Mutations in a minibinder against an archaeal HTH bat-type domain-containing protein

The target was an HTH bat-type domain-containing protein from Archaea.

Target sequence: MSTALSIGLRHRDCWHSALSKKLSATIVVKYTYVLPNNQLYGYQTIISPRIGELEAFLKSAPQIRKYAILSRSADRADVITWAEQGSIIDNIIRKNCVFIGPTVVKDGIENWHIMAPTRDELQEVVAGLEECADIAYIRNSEGTEPDIGLTERQMSTLRTAVEMGYFDTPRRASIKDVAKILNISASTAVEHLRKAEKKVLENYARS

Starting binder sequence: DPIGQLSLYSRQNFQIAIRSLAKIPKDDPEVQKLTADAKEIKKQLDEADPNDANRHIELNKAVNKLGAKAFMAYVEYLEQ

Folding the sequences together gives this model.
Amino acid sequence: MSTALSIGLRHRDCWHSALSKKLSATIVVKYTYVLPNNQLYGYQTIISPRIGELEAFLKSAPQIRKYAILSRSADRADVITWAEQGSIIDNIIRKNCVFIGPTVVKDGIENWHIMAPTRDELQEVVAGLEECADIAYIRNSEGTEPDIGLTERQMSTLRTAVEMGYFDTPRRASIKDVAKILNISASTAVEHLRKAEKKVLENYARS
Amino acid sequence: DPIGQLSLYSRQNFQIAIRSLAKIPKDDPEVQKLTADAKEIKKQLDEADPNDANRHIELNKAVNKLGAKAFMAYVEYLEQ
Repeated sequence: MSTALSIGLRHRDCWHSALSKKLSATIVVKYTYVLPNNQLYGYQTIISPRIGELEAFLKSAPQIRKYAILSRSADRADVITWAEQGSIIDNIIRKNCVFIGPTVVKDGIENWHIMAPTRDELQEVVAGLEECADIAYIRNSEGTEPDIGLTERQMSTLRTAVEMGYFDTPRRASIKDVAKILNISASTAVEHLRKAEKKVLENYARS
Repeated sequence: DPIGQLSLYSRQNFQIAIRSLAKIPKDDPEVQKLTADAKEIKKQLDEADPNDANRHIELNKAVNKLGAKAFMAYVEYLEQ
């Protein structure tokens, strides 16, 4: 029916990219939309060992017109930003495509998971992105993902864990971090993740 | 349930929108508008041709936007 890609972008002059590098941050952009005044509203969770420097960065970032820090802990913050829109958003908002996952920014690379009605339209989006960003990778997710019996919550937990760096060495996110993003208990996130891991690994071992 | 036709991400955004709106007084004009938008999206999903890929993209985009607007409305309510 529809086709999808995961695409890694090095976006020139992007405050998310700059923040991810400067503060060694992982940024999960959960909500984005364009306001009537053409500014970009964004809600993101920022995880960083240097979270204490976050507000100084936000105050000095030329793209950021306004921000609100909704919560903060030792290594993370939930932040709303009102930012100047760049040309890269035009390539998504004006194209016949849609985000099918949160944008994750780490190490200066923005990971997008997008879907379009046809492969040709998805390639048009990619071509437009090449005009304003360097593409670090493209991962094809065409076709239906194998039905290995993951529930909605198991798949969501697995995807979120991967995107946040839970499986990285060294780990970039704890299971509590994943649970917070998903608005579930840590014990529920552990259960979902273990079940998802088992199903994925068993399916891979059979192939 | 018609929201099952959405991507997983968009279904989550729809659920977040509903939860966010439930936390704001029901006489708030923005809540009334966004609630009506949610009902209209469900109706359009129920009526949509499952093979109409363009319509499917439009509805997923509408739901993602609904989620963001509902969450923003809730944050603004809390700041009062």

All structures and binding effects here are model predictions, and experiments might show something different.

1. D1S+Y9H greatly increased predicted affinity over the starting design and became the running best. Binder Asp1 had made no steady contact, whereas Ser1 hydrogen-bonded to target Glu152 through both backbone and side chain. His9 still lay against target Ile100, Gly101 and Pro102, but lacked the tyrosine's contact with Phe99 and its hydrogen bond to the Lys30 backbone. The pose shifted, bringing binder Pro2 against target Ala4, Met115 and Glu142. Replacing an acid with a hydrogen-bond donor near a glutamate plausibly helped, although neither mutation was tested alone.

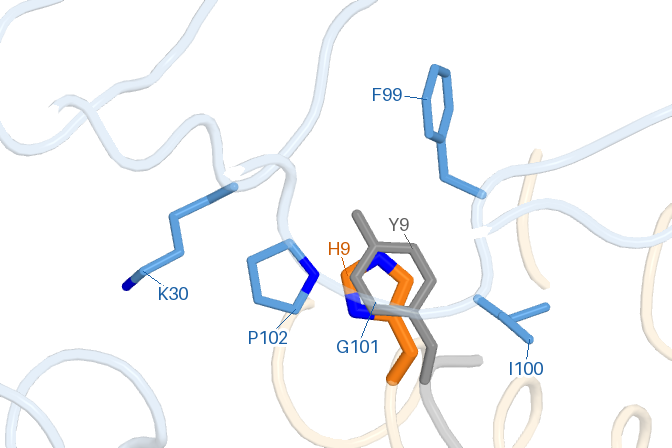
Y9H is shown with the old side chain in gray, the new one in orange, and target Lys30, Phe99, Ile100, Gly101 and Pro102 in blue. Here and below, any dashes link polar atoms that lie close in one sampled model; some don't hold up in repeat predictions, and the text doesn't count them.

2. K65L+Y74Q ranked about level with the running best and was not kept. Leucine touched target Tyr33 as the lysine had, suggesting that this contact needed no charge. Neither residue at binder position 74 steadily engaged the target.

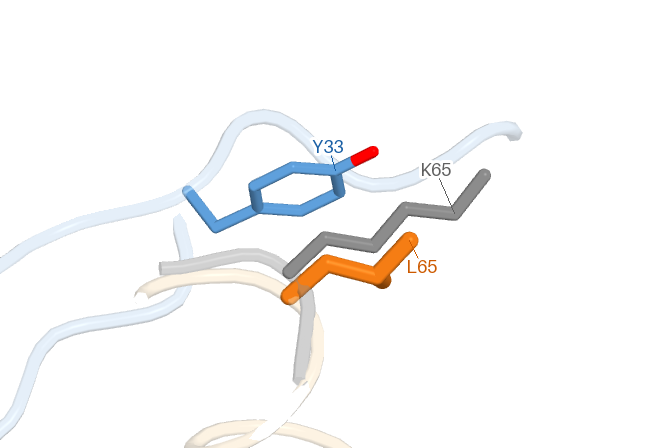
K65L is shown beside target Tyr33.

3. With Q5V+K65Y, predicted affinity decreased sharply. Binder Gln5 had touched target Ile100 and hydrogen-bonded to Arg159, and the shorter, nonpolar valine did neither. Tyr65 preserved the contact with target Tyr33, but the pose moved and binder Ser1 lost its bonds to target Glu152. The missing polar contacts offered a likely explanation, though the bulk of Tyr65 may also have contributed.

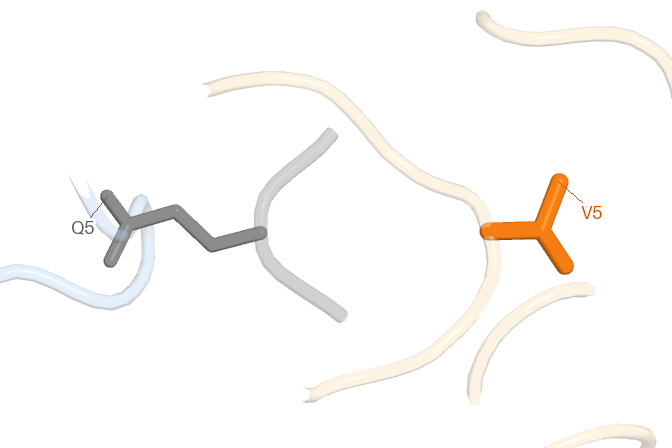
Q5V is shown with the old binder laid onto the new pose and no target residue near enough to draw.

4. L8I left predicted affinity essentially unchanged, and leucine stayed. Both isomers rested against target Glu152 and Arg153, so this contact appeared indifferent to where the side chain branched.

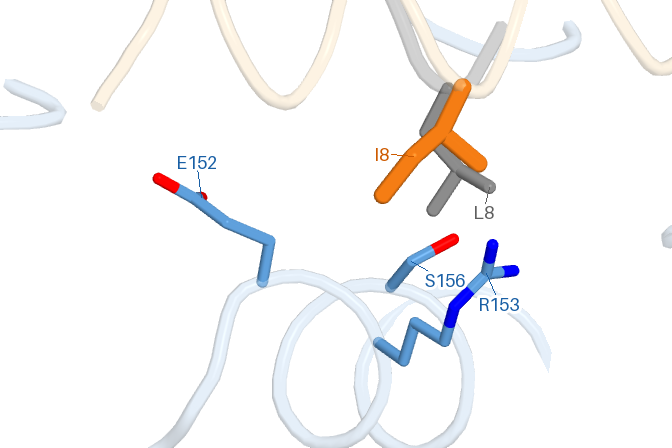
L8I is shown with target Glu152, Arg153 and Ser156.

5. L78D made no appreciable difference to the ranking and was set aside. Neither side chain held a steady contact with the target, which probably explained why so drastic a change in chemistry was tolerated.

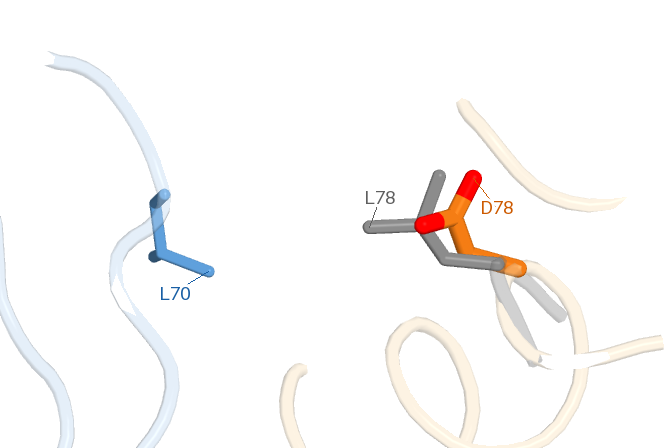
L78D is shown with target Leu70.

6. The R19Q mutant ranked alongside the running best without replacing it. Binder Arg19 had hydrogen-bonded to target Asn183, which glutamine only grazed. That bond seemed to contribute little.

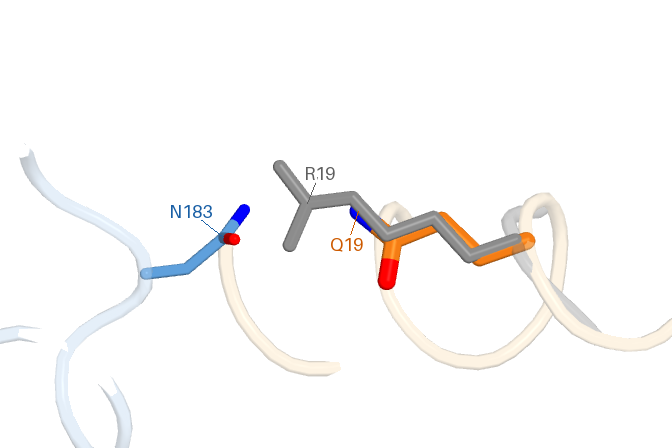
R19Q is shown beside target Asn183.

7. F71Q increased predicted affinity and was carried forward. The phenylalanine had sat among target Tyr31, Tyr41, Tyr43, Leu70 and Ile80. Glutamine gave up Leu70, remained against Tyr43 and Ile80, and formed hydrogen bonds to Tyr31 and Tyr41. A tyrosine-rich surface offers hydroxyl groups as well as rings, and the amide apparently made use of polar partners that a phenyl ring could not satisfy.

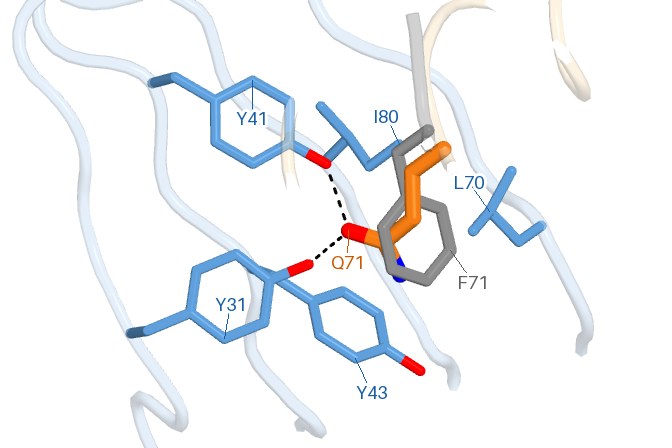
F71Q is shown among target Tyr31, Tyr41, Tyr43, Leu70 and Ile80.

8. L6F ranked far lower than the running best. Both side chains met target Val98, Ile100 and Met115. Elsewhere, binder Ile3 parted from target Met115 and binder Asn64 from target Tyr31, while the backbone of binder Gln5 gained a hydrogen bond to target Glu152. These changes did not readily explain so large a drop, but the rigid ring may have fitted this hydrophobic patch poorly.

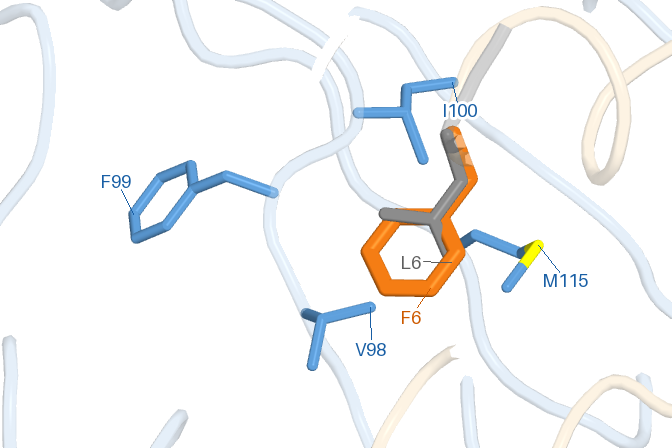
L6F is shown with target Val98, Phe99, Ile100 and Met115.

9. Predicted affinity held steady with L8Q+K61S, and the running best stood. Binder Gln8 only brushed target Arg153, where leucine had met both Glu152 and Arg153. Ser61 lost the lysine's contact with target Val98 and scarcely reached Tyr33. Among other changes, binder Gln5 lost its bond to target Arg159. New contacts may have compensated, as binder Asn60 reached target Val98 and the backbone of binder Ala68 hydrogen-bonded to target Tyr31.

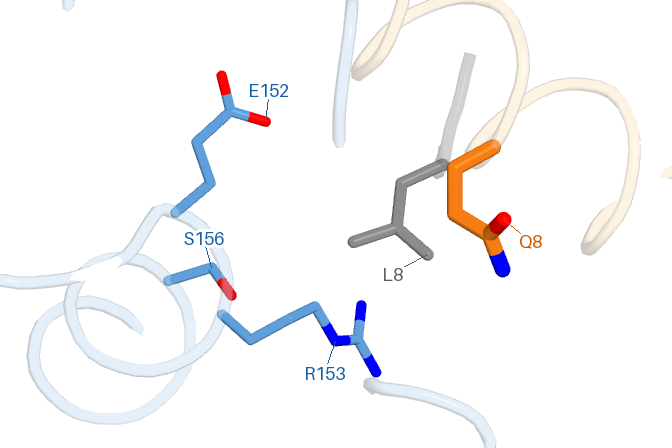
L8Q is shown with target Glu152, Arg153 and Ser156.

10. Q5R+K61L decreased predicted affinity. Binder Arg5 still touched target Ile100, but put a positive charge near target Arg159, to which glutamine had hydrogen-bonded. Leu61 retained the contact with target Val98, while binder Asn54 and Ile57 lost their links to target Asn96 and Met115, respectively. Charge repulsion was a reasonable suspect, though the paired mutations left it unproven.

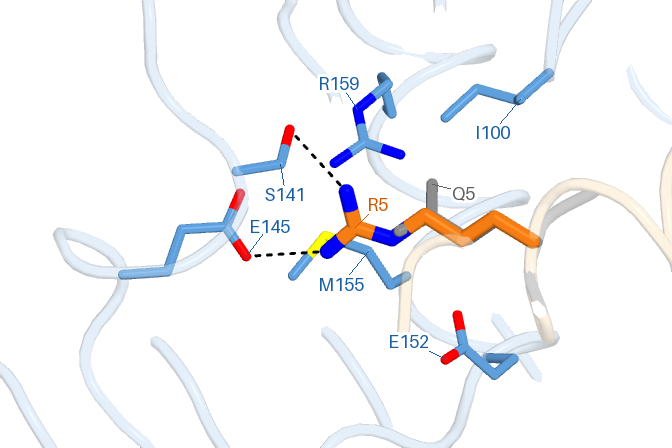
Q5R is shown with target residues including Ile100, Glu152, Met155 and Arg159.

11. I16Y ranked about the same as the running best and was not adopted. Tyrosine kept the isoleucine's contacts with target Lys30 and Tyr43, added Tyr31 and Asn183, and hydrogen-bonded to the backbone of target Ile181. The contacts did not explain why this wider reach brought no benefit.

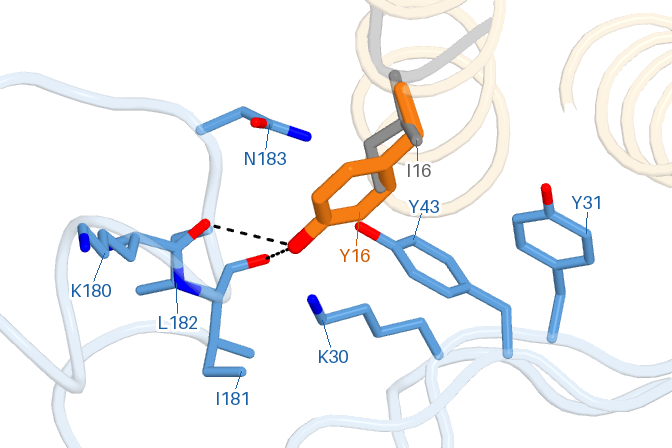
I16Y is shown with target residues including Lys30, Tyr31, Tyr43, Ile181 and Asn183.

12. R19D+G67A ranked higher and became the running best. Binder Asp19 made no steady contact, giving up the arginine's bond to target Asn183. Ala67 kept the glycine's backbone hydrogen bond to target Tyr31 and now also nestled against that residue. Binder Ala68 and Gln71 gained contacts with the same tyrosine, and binder Lys61 replaced Asn54 in bonding to target Asn96. An added methyl group could both fill space and steady the helix, but alanine's share could not be separated from that of aspartate.

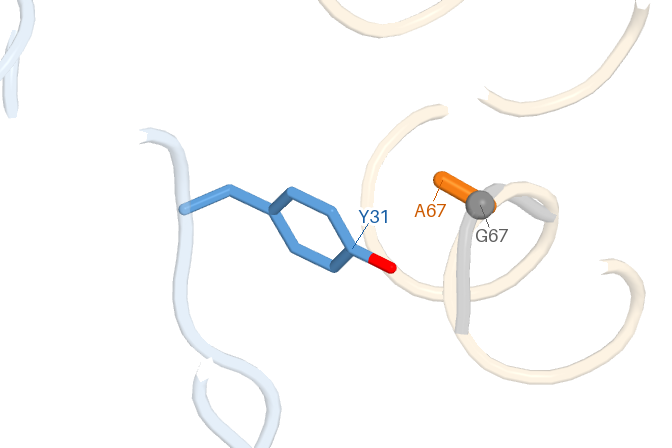
G67A is shown beside target Tyr31.

13. For L8D+I16A, predicted affinity decreased. Binder Asp8 placed a negative charge near target Glu152, in place of the leucine's contacts with Glu152 and Arg153. Ala16 hardly reached target Tyr43, whereas isoleucine had spanned Lys30, Tyr31 and Tyr43. Since position 8 had tolerated uncharged replacements and position 16 a larger one, repulsion, lost bulk or both were plausible causes.

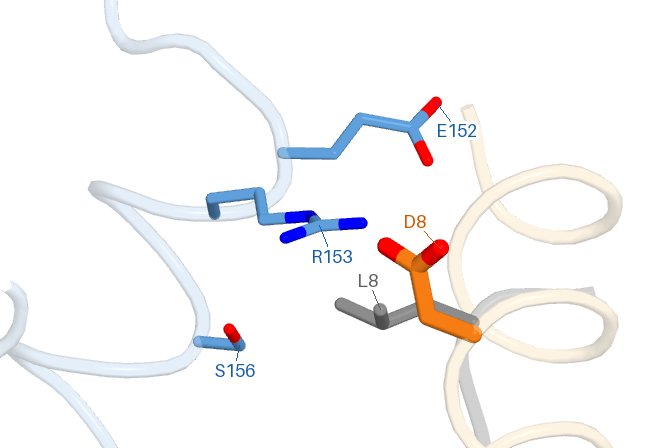
L8D is shown with target Glu152, Arg153 and Ser156.

14. The I57R+A67I mutant ranked far lower. Binder Ile57 had covered target Val98, Met115 and Pro117. Arginine kept only Pro117 of these, while touching target Asn96 and forming a salt bridge with Glu121. Ile67 still met target Tyr31 but lost the backbone hydrogen bond, and binder Pro2, Asn13 and Lys61 also lost contacts. The salt bridge apparently could not offset an uncovered hydrophobic patch, crowding at the tyrosine, or both.

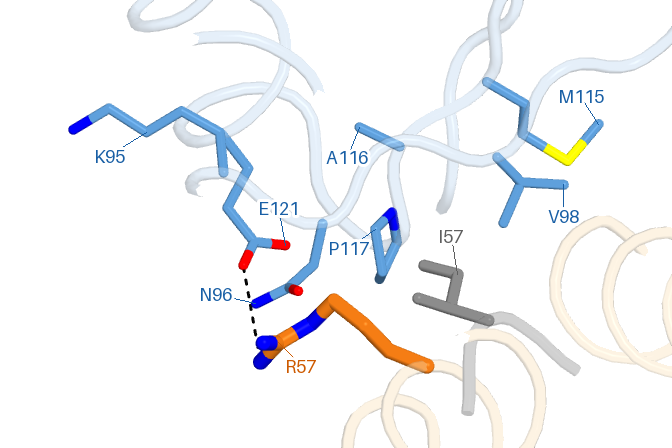
I57R is shown with target residues including Asn96, Val98, Met115, Pro117 and Glu121.

15. L6I+Q71Y brought a large decrease in predicted affinity. Binder Ile6 kept the leucine's contacts with target Val98 and Ile100 and added Met115. Tyr71 lay against target Tyr43, Leu70 and Ile80, but lacked the glutamine's hydrogen bonds to Tyr31 and Tyr41. This agreed with glutamine's earlier advantage over an aromatic ring, although altered branching at position 6 may also have been costly.

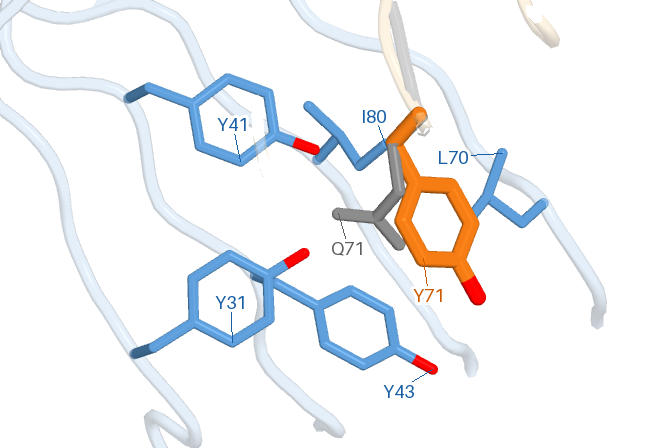
Q71Y is shown among target Tyr31, Tyr41, Tyr43, Leu70 and Ile80.

The best design overall was mutant 12, which carried D1S+Y9H+R19D+G67A+F71Q. It ranked far higher than the starting design, and its interface was predicted with confidence.

Final binder sequence: SPIGQLSLHSRQNFQIAIDSLAKIPKDDPEVQKLTADAKEIKKQLDEADPNDANRHIELNKAVNKLAAKAQMAYVEYLEQ

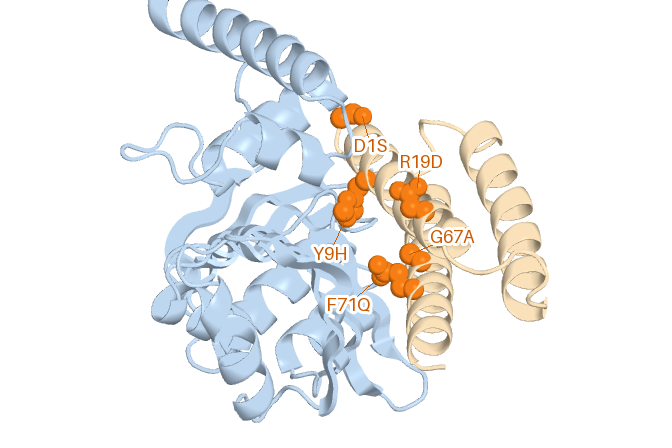
The final complex is shown with the target in pale blue, the binder in pale orange, and side chains that differ from the start as orange spheres.

The predictions favored a binder that engaged three regions of this target. On the hydrophobic patch of target Val98, Ile100, Met115 and Pro117, they favored the aliphatic binder residues Leu6 and Ile57, with His9 against the loop from target Ile100 to Pro102. At target Tyr31 and Tyr41, they favored a hydrogen-bonding amide at binder position 71, the only gain traced to a single mutation, together with a small alanine at 67 and a sizeable side chain at 16. Near target Glu152 and Arg159, they favored neutral polar residues, binder Ser1 and Gln5. Binder positions 19, 74 and 78 tolerated the changes tried.

The clearest thing to avoid was phenylalanine at binder position 6. On the less direct evidence of paired mutations, the predictions also disfavored valine or arginine at 5, an acid at 8, alanine at 16, arginine at 57, a bulky branched residue at 67 and tyrosine at 71.